The target is 5-carboxymethyl-2-hydroxymuconate isomerase from Rhodobacterales: MPHAELKYSADLNIDAPAVLRGIEQLILRHDGGAGACKGRAYPAAAFHHTHCLLTLSMLTKPHRDHAFTQALLADLRAELGRHLNQRCALSVGIQYSDDAYWTGEHIPDA

The starting binder is an antibody Fv: VH: EVQLQQSGAELVKPGASVKLSCTASGFTSGPVFIHWVKQRPEKGLEWIGRIFLLNRDTKYDPKFQDKATITADTSSNTAYLQLSSLTSEDTAVYYCAGRSAGYILYWGQGTTLTVSS VL: DIQMTQSPASLSASVGETVTITCRASGNIKDLLAWYQQKQGKSPQLLVYNADELADGVPSRFSGSGSGTQYSLKINSLQPEDFGSYYCQHELVFPWTFGGGTKLEIK

Predicted structure:
């Protein structure tokens, strides 16, 4: 269920597939019951300030409390940092979804 | 420089309790996690639990839940492992291992605990 | 709980040889596997994380591989400093568990 959105100024040289894989591994390290993290990257051709923003969306669950969130935030920040070799503003956010969310596999009709 | 300094060797009698310490220094990349690991030659490495120093949140291996209590003094970046009702099975080297952000655990030097009559 | 079964328990090899140590998990650990080296009288040190990523400063003669329930650590061109014990460990769910270890002795 988790979704990762990596938005960054196009003057940054980022290996986005590697970052997205690392984010998924960190989520699993903190919550082995999490599903696959659908990740995507958005290099911004028009931007103000050199920056990288990660937004992670996850379902609310009782074990995803403040302590879980702070631990995961620390690891997400470090993971992004090891993939960034240029000075930039860096922001990481976790957003929790309630029951107003549906997910499933789309199978085209035969 | 990241360092984890553990308290010195302990010789204790069965039935007693002991409190081992682990002081973290040099971590600069975020809040610190401290893990405790037991090592006996015949049993290898056993993860006991961990504490997140930011809020003292703990997780334990269930088989150590009645044996071990992990606490911390966040002002000194020190974690403690208290072992109760000691038996000969508790004779081991106890390691603390710490990290802030990232995958690298930094290990303390180990504390030898001997439980003997 | 997920158990880790490591083999072999001991291994003798000559400098320059290539060795492989294996680890089997009792359930899918989704590549959340670490390898540690422990030299005699020293603390364990991380070699590999996420099954195949080398920790900083680890020589390239070490490599990790595998997926699902089966993982391997390969050491090419063995050096005298590589003797010691090796442990795998999963990080998928608590409790984290280690393999039984492999003692590597250099002939």
């Amino acid at each position: 269920m988790p979704h990762a959105e990596l938005k960054y100024s196009a003057d940054l040289n980022i290996d986005a597939p590697a970052v997205l894989r690392g984010i998924e591994q960190l989520i699993l390290r903190h919550d082995g019951g999490a599903g696959a993290c659908k990740g995507r990257a958005y290099p911004a051709a028009a931007f103000h300030h050199t920056h990288c923003l990660l937004t992670l969306s996850m379902l609310t669950k009782p074990h995803r409390d403040h302590a879980f969130t702070q631990a995961l935030l620390a690891d997400l920040r470090a993971e992004l940092g090891r993939h960034l070799n240029q000075r930039c503003a860096l922001s990481v956010g976790i957003q929790y979804s309630d029951d107003a969310y549906w997910t499933g596999e789309h199978i085209p009709d035969a | 420089e990241v360092q984890l300094q553990q308290s010195g060797a302990e010789l204790v009698k069965p039935g007693a309790s002991v409190k081992l310490s682990c002081t973290a220094s040099g971590f600069t990349s975020g809040p610190v996690f401290i893990h405790w690991v037991k090592q006996r030659p015949e049993k290898g490495l056993e993860w006991i639990g961990r504490i997140f120093l930011l809020n003292r949140d703990t997780k334990y291996d269930p088989k150590f839940q009645d044996k071990a209590t992990i606490t911390a003094d966040t002002s000194s970046n020190t974690a403690y492992l208290q072992l109760s009702s000691l038996t000969s099975e508790d004779t081991a080297v106890y390691y603390c291992a710490g990290r802030s952000a990232g995958y690298i655990l930094y290990w303390g030097q180990g504390t030898t605990l001997t439980v003997s009559s | 709980d997920i158990q880790m079964t490591q083999s072999p328990a001991s291994l003798s090899a000559s400098v320059g040889e290539t060795v492989t140590i294996t680890c089997r998990a009792s359930g899918n650990i989704k590549d959340l596997l670490a390898w540690y080296q422990q030299k005699q009288g020293k603390s364990p040190q991380l070699l590999v994380y996420n099954a195949d990523e080398l920790a900083d400063g680890v020589p390239s003669r070490f490599s990790g591989s595998g997926s699902g329930t089966q993982y391997s650590l390969k050491i090419n061109s063995l050096q005298p400093e590589d003797f010691g014990s090796y442990y795998c460990q999963h990080e998928l769910v608590f409790p984290w568990t280690f393999g039984g270890g492999t003692k590597l002795e250099i002939k």

The site spans two helical stretches of the target, G22 to R29 and A67 to R82, plus the loop residue G32. Binder residues carry H: for the heavy chain or L: for the light, numbered sequentially along each, while target residues have no prefix.

All structures and effects of edits are computed predictions, not measurements. Each candidate is made from the best design so far, called the parent, and compared with it.

## Candidate 1

Problem: What follows from Y to Q at position H:103 (CDR-H3) and W to S at position L:96 (CDR-L3)?

Solution: The pair is expected to hurt greatly and is dropped. In the parent, H:Y103 lies against L26 and R29, and L:W96 also meets R29. The candidate cannot be placed reliably, perhaps because smaller polar groups cannot replace rings that cover an arginine.

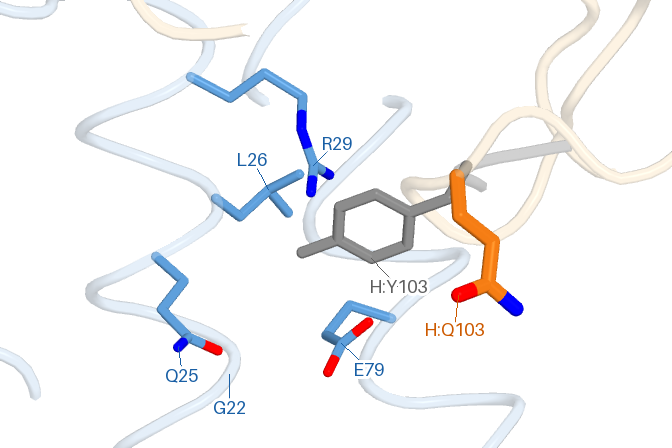
Y to Q at position H:103, with the old side chain gray, the new one orange and target residues including L26 and R29 blue. These views use one predicted model apiece and draw its polar contacts as dashes; the text follows the consensus of the predictions, so the two can differ.

## Candidate 2

Problem: How do G to A at position H:102 (CDR-H3) and Y to F at position L:49 (framework) fare?

Solution: They are expected to enhance affinity, and this becomes the parent. H:102 trades a backbone hydrogen bond to D75 for a glancing contact with A78, while either ring at L:49 only grazes R82. Elsewhere, L:D31 gains a salt bridge to R21 and L:L92 meets L28, so the benefit may come from a shift in seating.

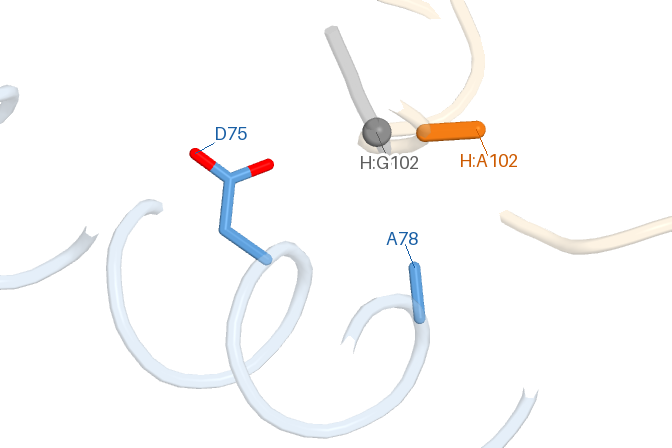
G to A at position H:102, with D75 and A78.

## Candidate 3

Problem: What comes of F to Y at position H:33 (CDR-H1) with Y to W at position H:103?

Solution: Together they are expected to help, and both are kept. H:Y33 adds hydrogen bonds to D75 and the A71 backbone. H:W103 retains L26 and R29, exchanges R82 for Q25 and hydrogen-bonds to E79, as suits a broad ring with an NH donor. The light chain gains polar contacts with R21, although L:L92 leaves L28. Neither edit can be credited alone.

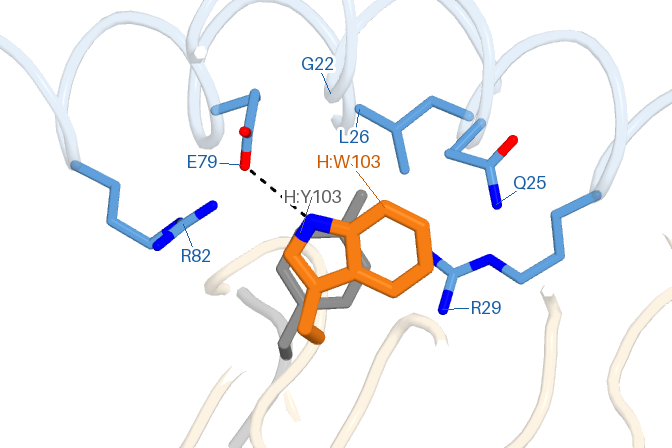
Y to W at position H:103, with Q25, L26, R29 and E79.

## Candidate 4

Problem: What do A to M at position H:102 and L to N at position L:92 (CDR-L3) do?

Solution: They are expected to reduce affinity sharply, so the parent stays. There, H:A102 now rests on L26 with a backbone hydrogen bond to R29, and L:L92 covers G32. The candidate has no dependable pose. Methionine may crowd the helices, or asparagine may be too polar beside G32.

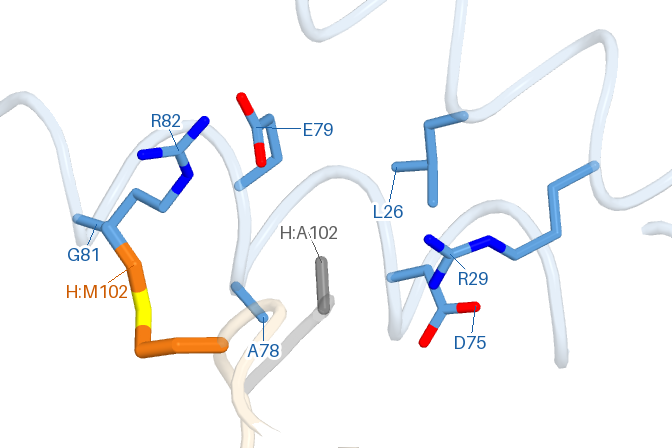
A to M at position H:102, with L26, R29, D75 and E79.

## Candidate 5

Problem: How does Y to F at position H:33 combine with L to M at position L:92?

Solution: The combination is expected to help and becomes the parent. H:F33 keeps A71 but gives up the tyrosine's hydrogen bonds, which therefore seem dispensable. L:M92 covers G32 as leucine does. Its flexible chain may fit more easily, but the contacts do not explain the gain.

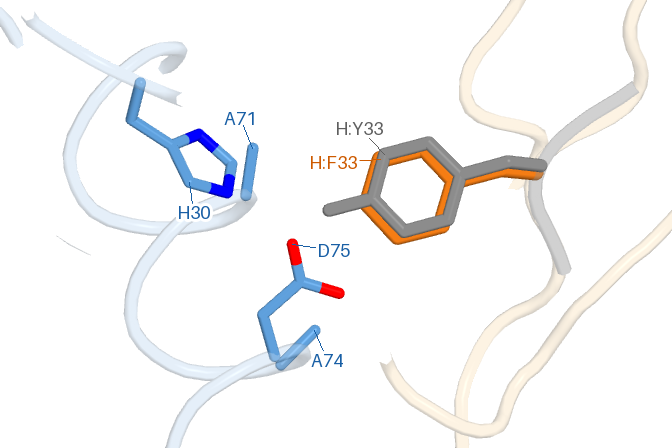
Y to F at position H:33, with A71, A74 and D75.

## Candidate 6

Problem: What is the effect of R to N at position H:99 (CDR-H3) and L to I at position L:32 (CDR-L1)?

Solution: A large reduction in affinity is expected, and neither is kept. L:I32 preserves the contacts with Q25, L28 and R29, but short, neutral H:N99 loses the salt bridge to D75. That loss is a plausible cause, although H:L54 and H:N55 also leave Q70, and L:N50 loses its hydrogen bond to Q25.

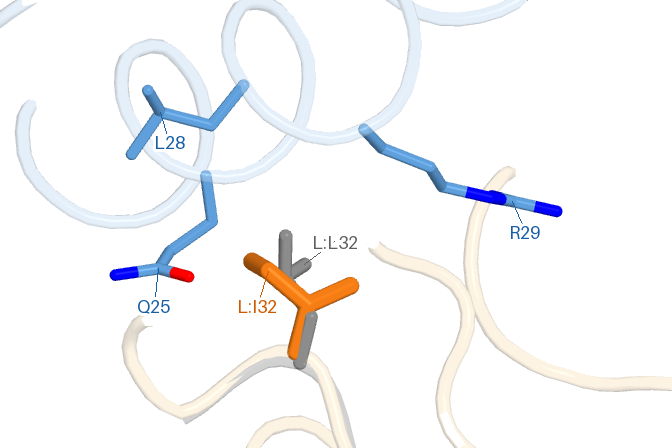
L to I at position L:32, with Q25, L28 and R29.

## Candidate 7

Problem: What about N to Y at position H:55 (CDR-H2) with W to Y at position H:103?

Solution: This is expected to hurt badly and is set aside. The edits replace the hydrogen-bond partners of Q70 and E79, respectively, and no clear binding arrangement emerges. Earlier parents accommodate H:Y103, which casts suspicion on the bulk of H:Y55 without isolating it.

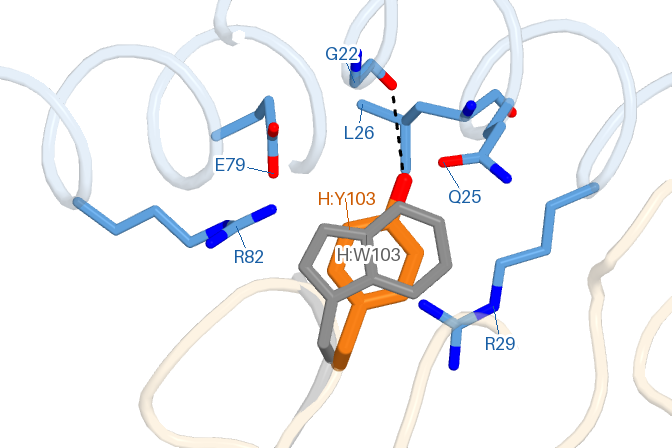
W to Y at position H:103, with Q25, L26, R29 and E79.

## Candidate 8

Problem: Where do F to Y at position H:33 and E to W at position L:91 (CDR-L3) lead?

Solution: They are expected to reduce affinity greatly and are discarded. The parent has H:F33 on A71 and L:E91 in a salt bridge with R29, whereas the candidate's placement is uncertain. Since candidate 3 accommodates H:Y33, the likelier cause is replacing the arginine's charge partner with a large neutral ring.

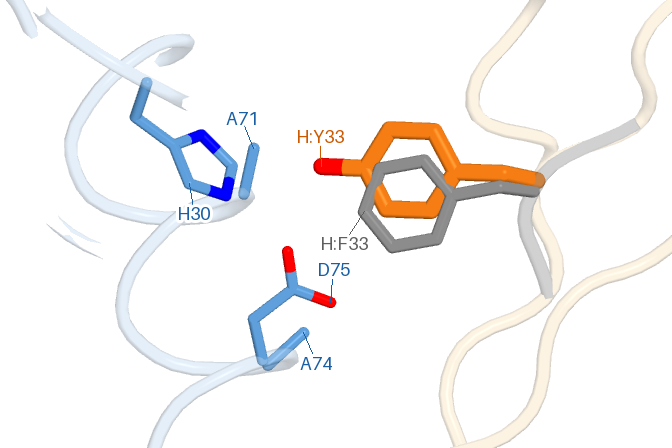
F to Y at position H:33, overlaid on the parent's pose, with A71, A74 and D75.

## Candidate 9

Problem: What results from L to T at position L:32 and N to H at position L:50 (CDR-L2)?

Solution: The edits are expected to hurt severely, and the parent stands. Its L:L32 spans Q25, L28 and R29, and its L:N50 hydrogen-bonds to Q25. The candidate has no trustworthy pose, but threonine may cover too little of the helix, and histidine may misalign the bond.

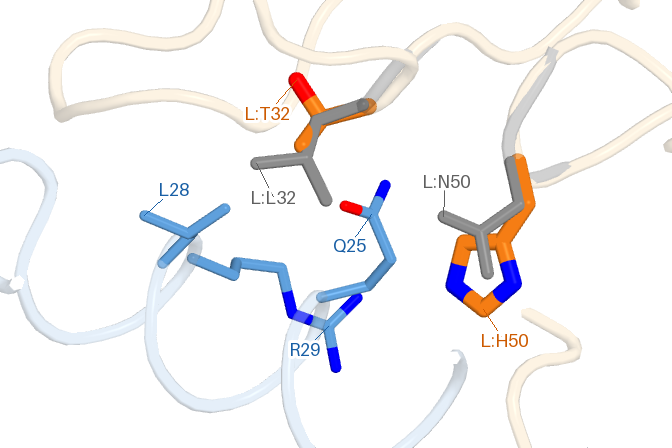
L to T at position L:32 and N to H at position L:50, overlaid on the parent's pose, with Q25, L28 and R29.

## Candidate 10

Problem: How do F to S at position H:52 (CDR-H2) and K to N at position L:30 (CDR-L1) fare?

Solution: Sharply reduced affinity is expected, so both are dropped. L:N30 keeps lysine's contacts with Q25 and L28. H:S52 makes no lasting contact where phenylalanine covers Q70, A71 and A74. Losing that ring probably unsettles the heavy chain: H:N55 leaves Q70, H:D57 leaves A67, and H:R99 gives up its D75 salt bridge and leans on R29.

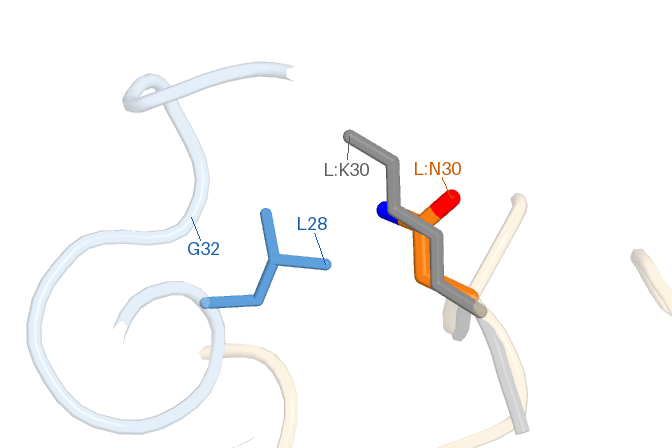
K to N at position L:30, with L28 and G32.

## Candidate 11

Problem: What follows from P to K at position H:31 (CDR-H1) and S to R at position H:100 (CDR-H3)?

Solution: They are expected to hurt and are not kept. H:K31 loses proline's contact with A74, H:R100 merely brushes A78 as serine does, and H:L54 leaves Q70. Long, charged side chains seem to gain nothing beside these alanines.

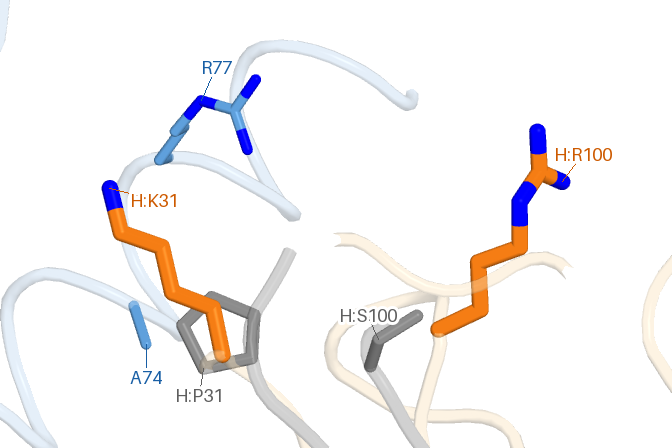
P to K at position H:31 and S to R at position H:100, with A74 and R77.

## Candidate 12

Problem: What do R to K at position H:99 and W to Y at position L:96 do?

Solution: The pair is expected to reduce affinity greatly, leaving the parent in place. L:Y96 still meets R29, but H:K99 loses the D75 salt bridge while staying near positive R29, and H:L54 leaves Q70. Charge alone appears insufficient, and arginine's reach and forked tip may matter.

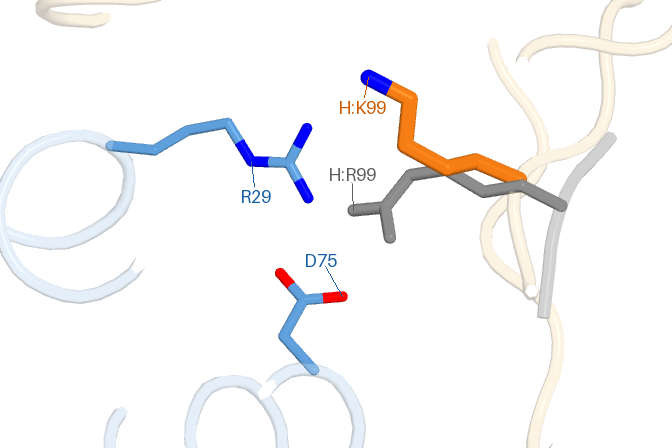
R to K at position H:99, with R29 and D75.

## Candidate 13

Problem: What comes of S to F at position H:29 (CDR-H1) with E to D at position L:91?

Solution: They are expected to hurt greatly and are discarded. In the parent, H:S29 skims R77 and A78 while L:E91 pairs with R29. The candidate cannot be positioned with confidence. Aspartate may fall short of R29, or phenylalanine may disturb its own loop.

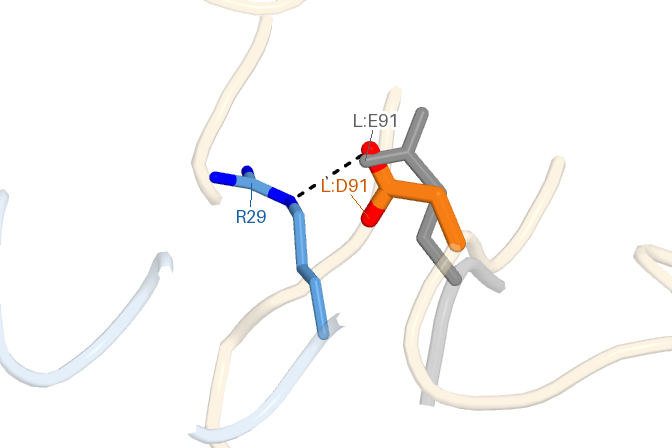
E to D at position L:91, with R29.

## Candidate 14

Problem: How does L to N at position L:32 combine with F to L at position L:49?

Solution: A steep reduction in affinity is expected, and the parent stays. Its L:L32 lies along Q25, L28 and R29, and its L:F49 now rests on R82. No reliable pose emerges for the candidate, possibly because it gives up both a nonpolar contact and a flat face for the arginine.

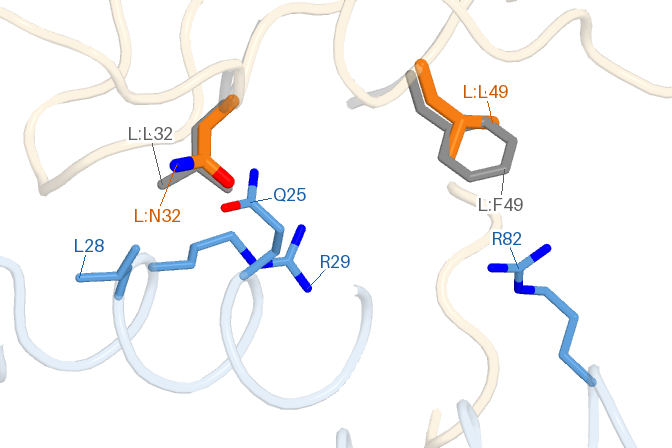
L to N at position L:32 and F to L at position L:49, overlaid on the parent's pose, with Q25, L28, R29 and R82.

## Candidate 15

Problem: What about G to N at position H:30 (CDR-H1) and F to L at position H:52?

Solution: These are expected to hurt and are dropped. H:30 grazes R77 either way. H:L52 holds A71 but loses Q70 and A74, and H:L54 and H:N55 also leave Q70. The setback is milder than in candidate 10, suggesting that leucine replaces more of the ring's surface than serine does.

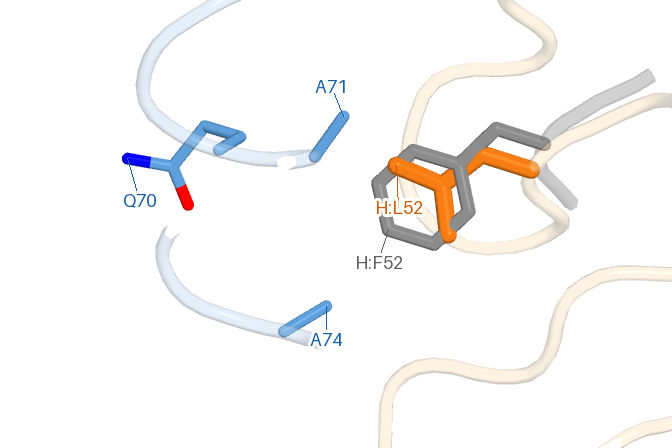
F to L at position H:52, with Q70, A71 and A74.

## Candidate 16

Problem: What results from W to N at position H:103 and N to E at position L:50?

Solution: They are expected to reduce affinity severely, and neither is kept. The parent's H:W103 links Q25, L26 and R29 with E79, and L:N50 bonds to Q25. The new contacts are uncertain, but asparagine is probably too small to span both helices, and glutamate may fit Q25 poorly.

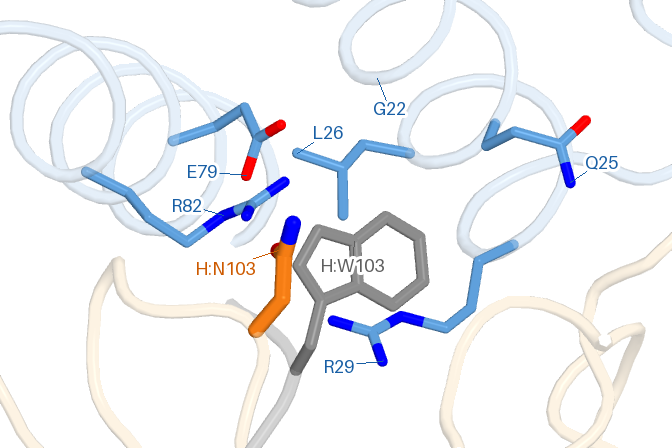
W to N at position H:103, overlaid on the parent's pose, with Q25, L26, R29 and E79.

## What the predictions favor

Candidate 5 is the best design overall: VH: EVQLQQSGAELVKPGASVKLSCTASGFTSGPVFIHWVKQRPEKGLEWIGRIFLLNRDTKYDPKFQDKATITADTSSNTAYLQLSSLTSEDTAVYYCAGRSAAWILYWGQGTTLTVSS VL: DIQMTQSPASLSASVGETVTITCRASGNIKDLLAWYQQKQGKSPQLLVFNADELADGVPSRFSGSGSGTQYSLKINSLQPEDFGSYYCQHEMVFPWTFGGGTKLEIK

It differs from the start by H:A102, H:W103, L:F49 and L:M92, which together are expected to enhance affinity greatly. Its interface is predicted with moderate confidence.

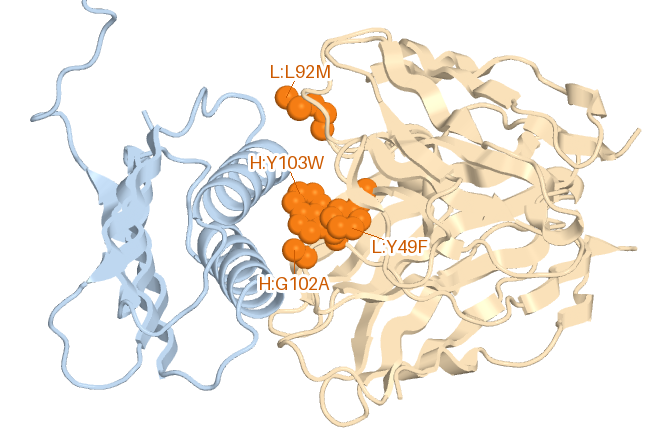
The whole final complex, with the target pale blue, the binder pale orange and side chains that differ from the start as orange spheres.

Because edits come in pairs, preferences at single positions are inferences. Around Q25 to R29, the predictions favor broad aromatics at H:103 and L:96, leucine at L:32 and a small amide at L:50. They also favor two salt bridges made by long side chains, L:E91 to R29 and H:R99 to D75.

On the other helix, they favor phenylalanines at H:33 and H:52 over the A71 patch, another at L:49 against R82, and asparagine at H:55 for Q70. A small residue appears to suit H:102, and a flexible nonpolar one L:92.

They argue against shortening or neutralizing the salt-bridge partners, shrinking the central rings, adding much bulk at H:55 or H:102, and putting polar residues at L:32 or L:92.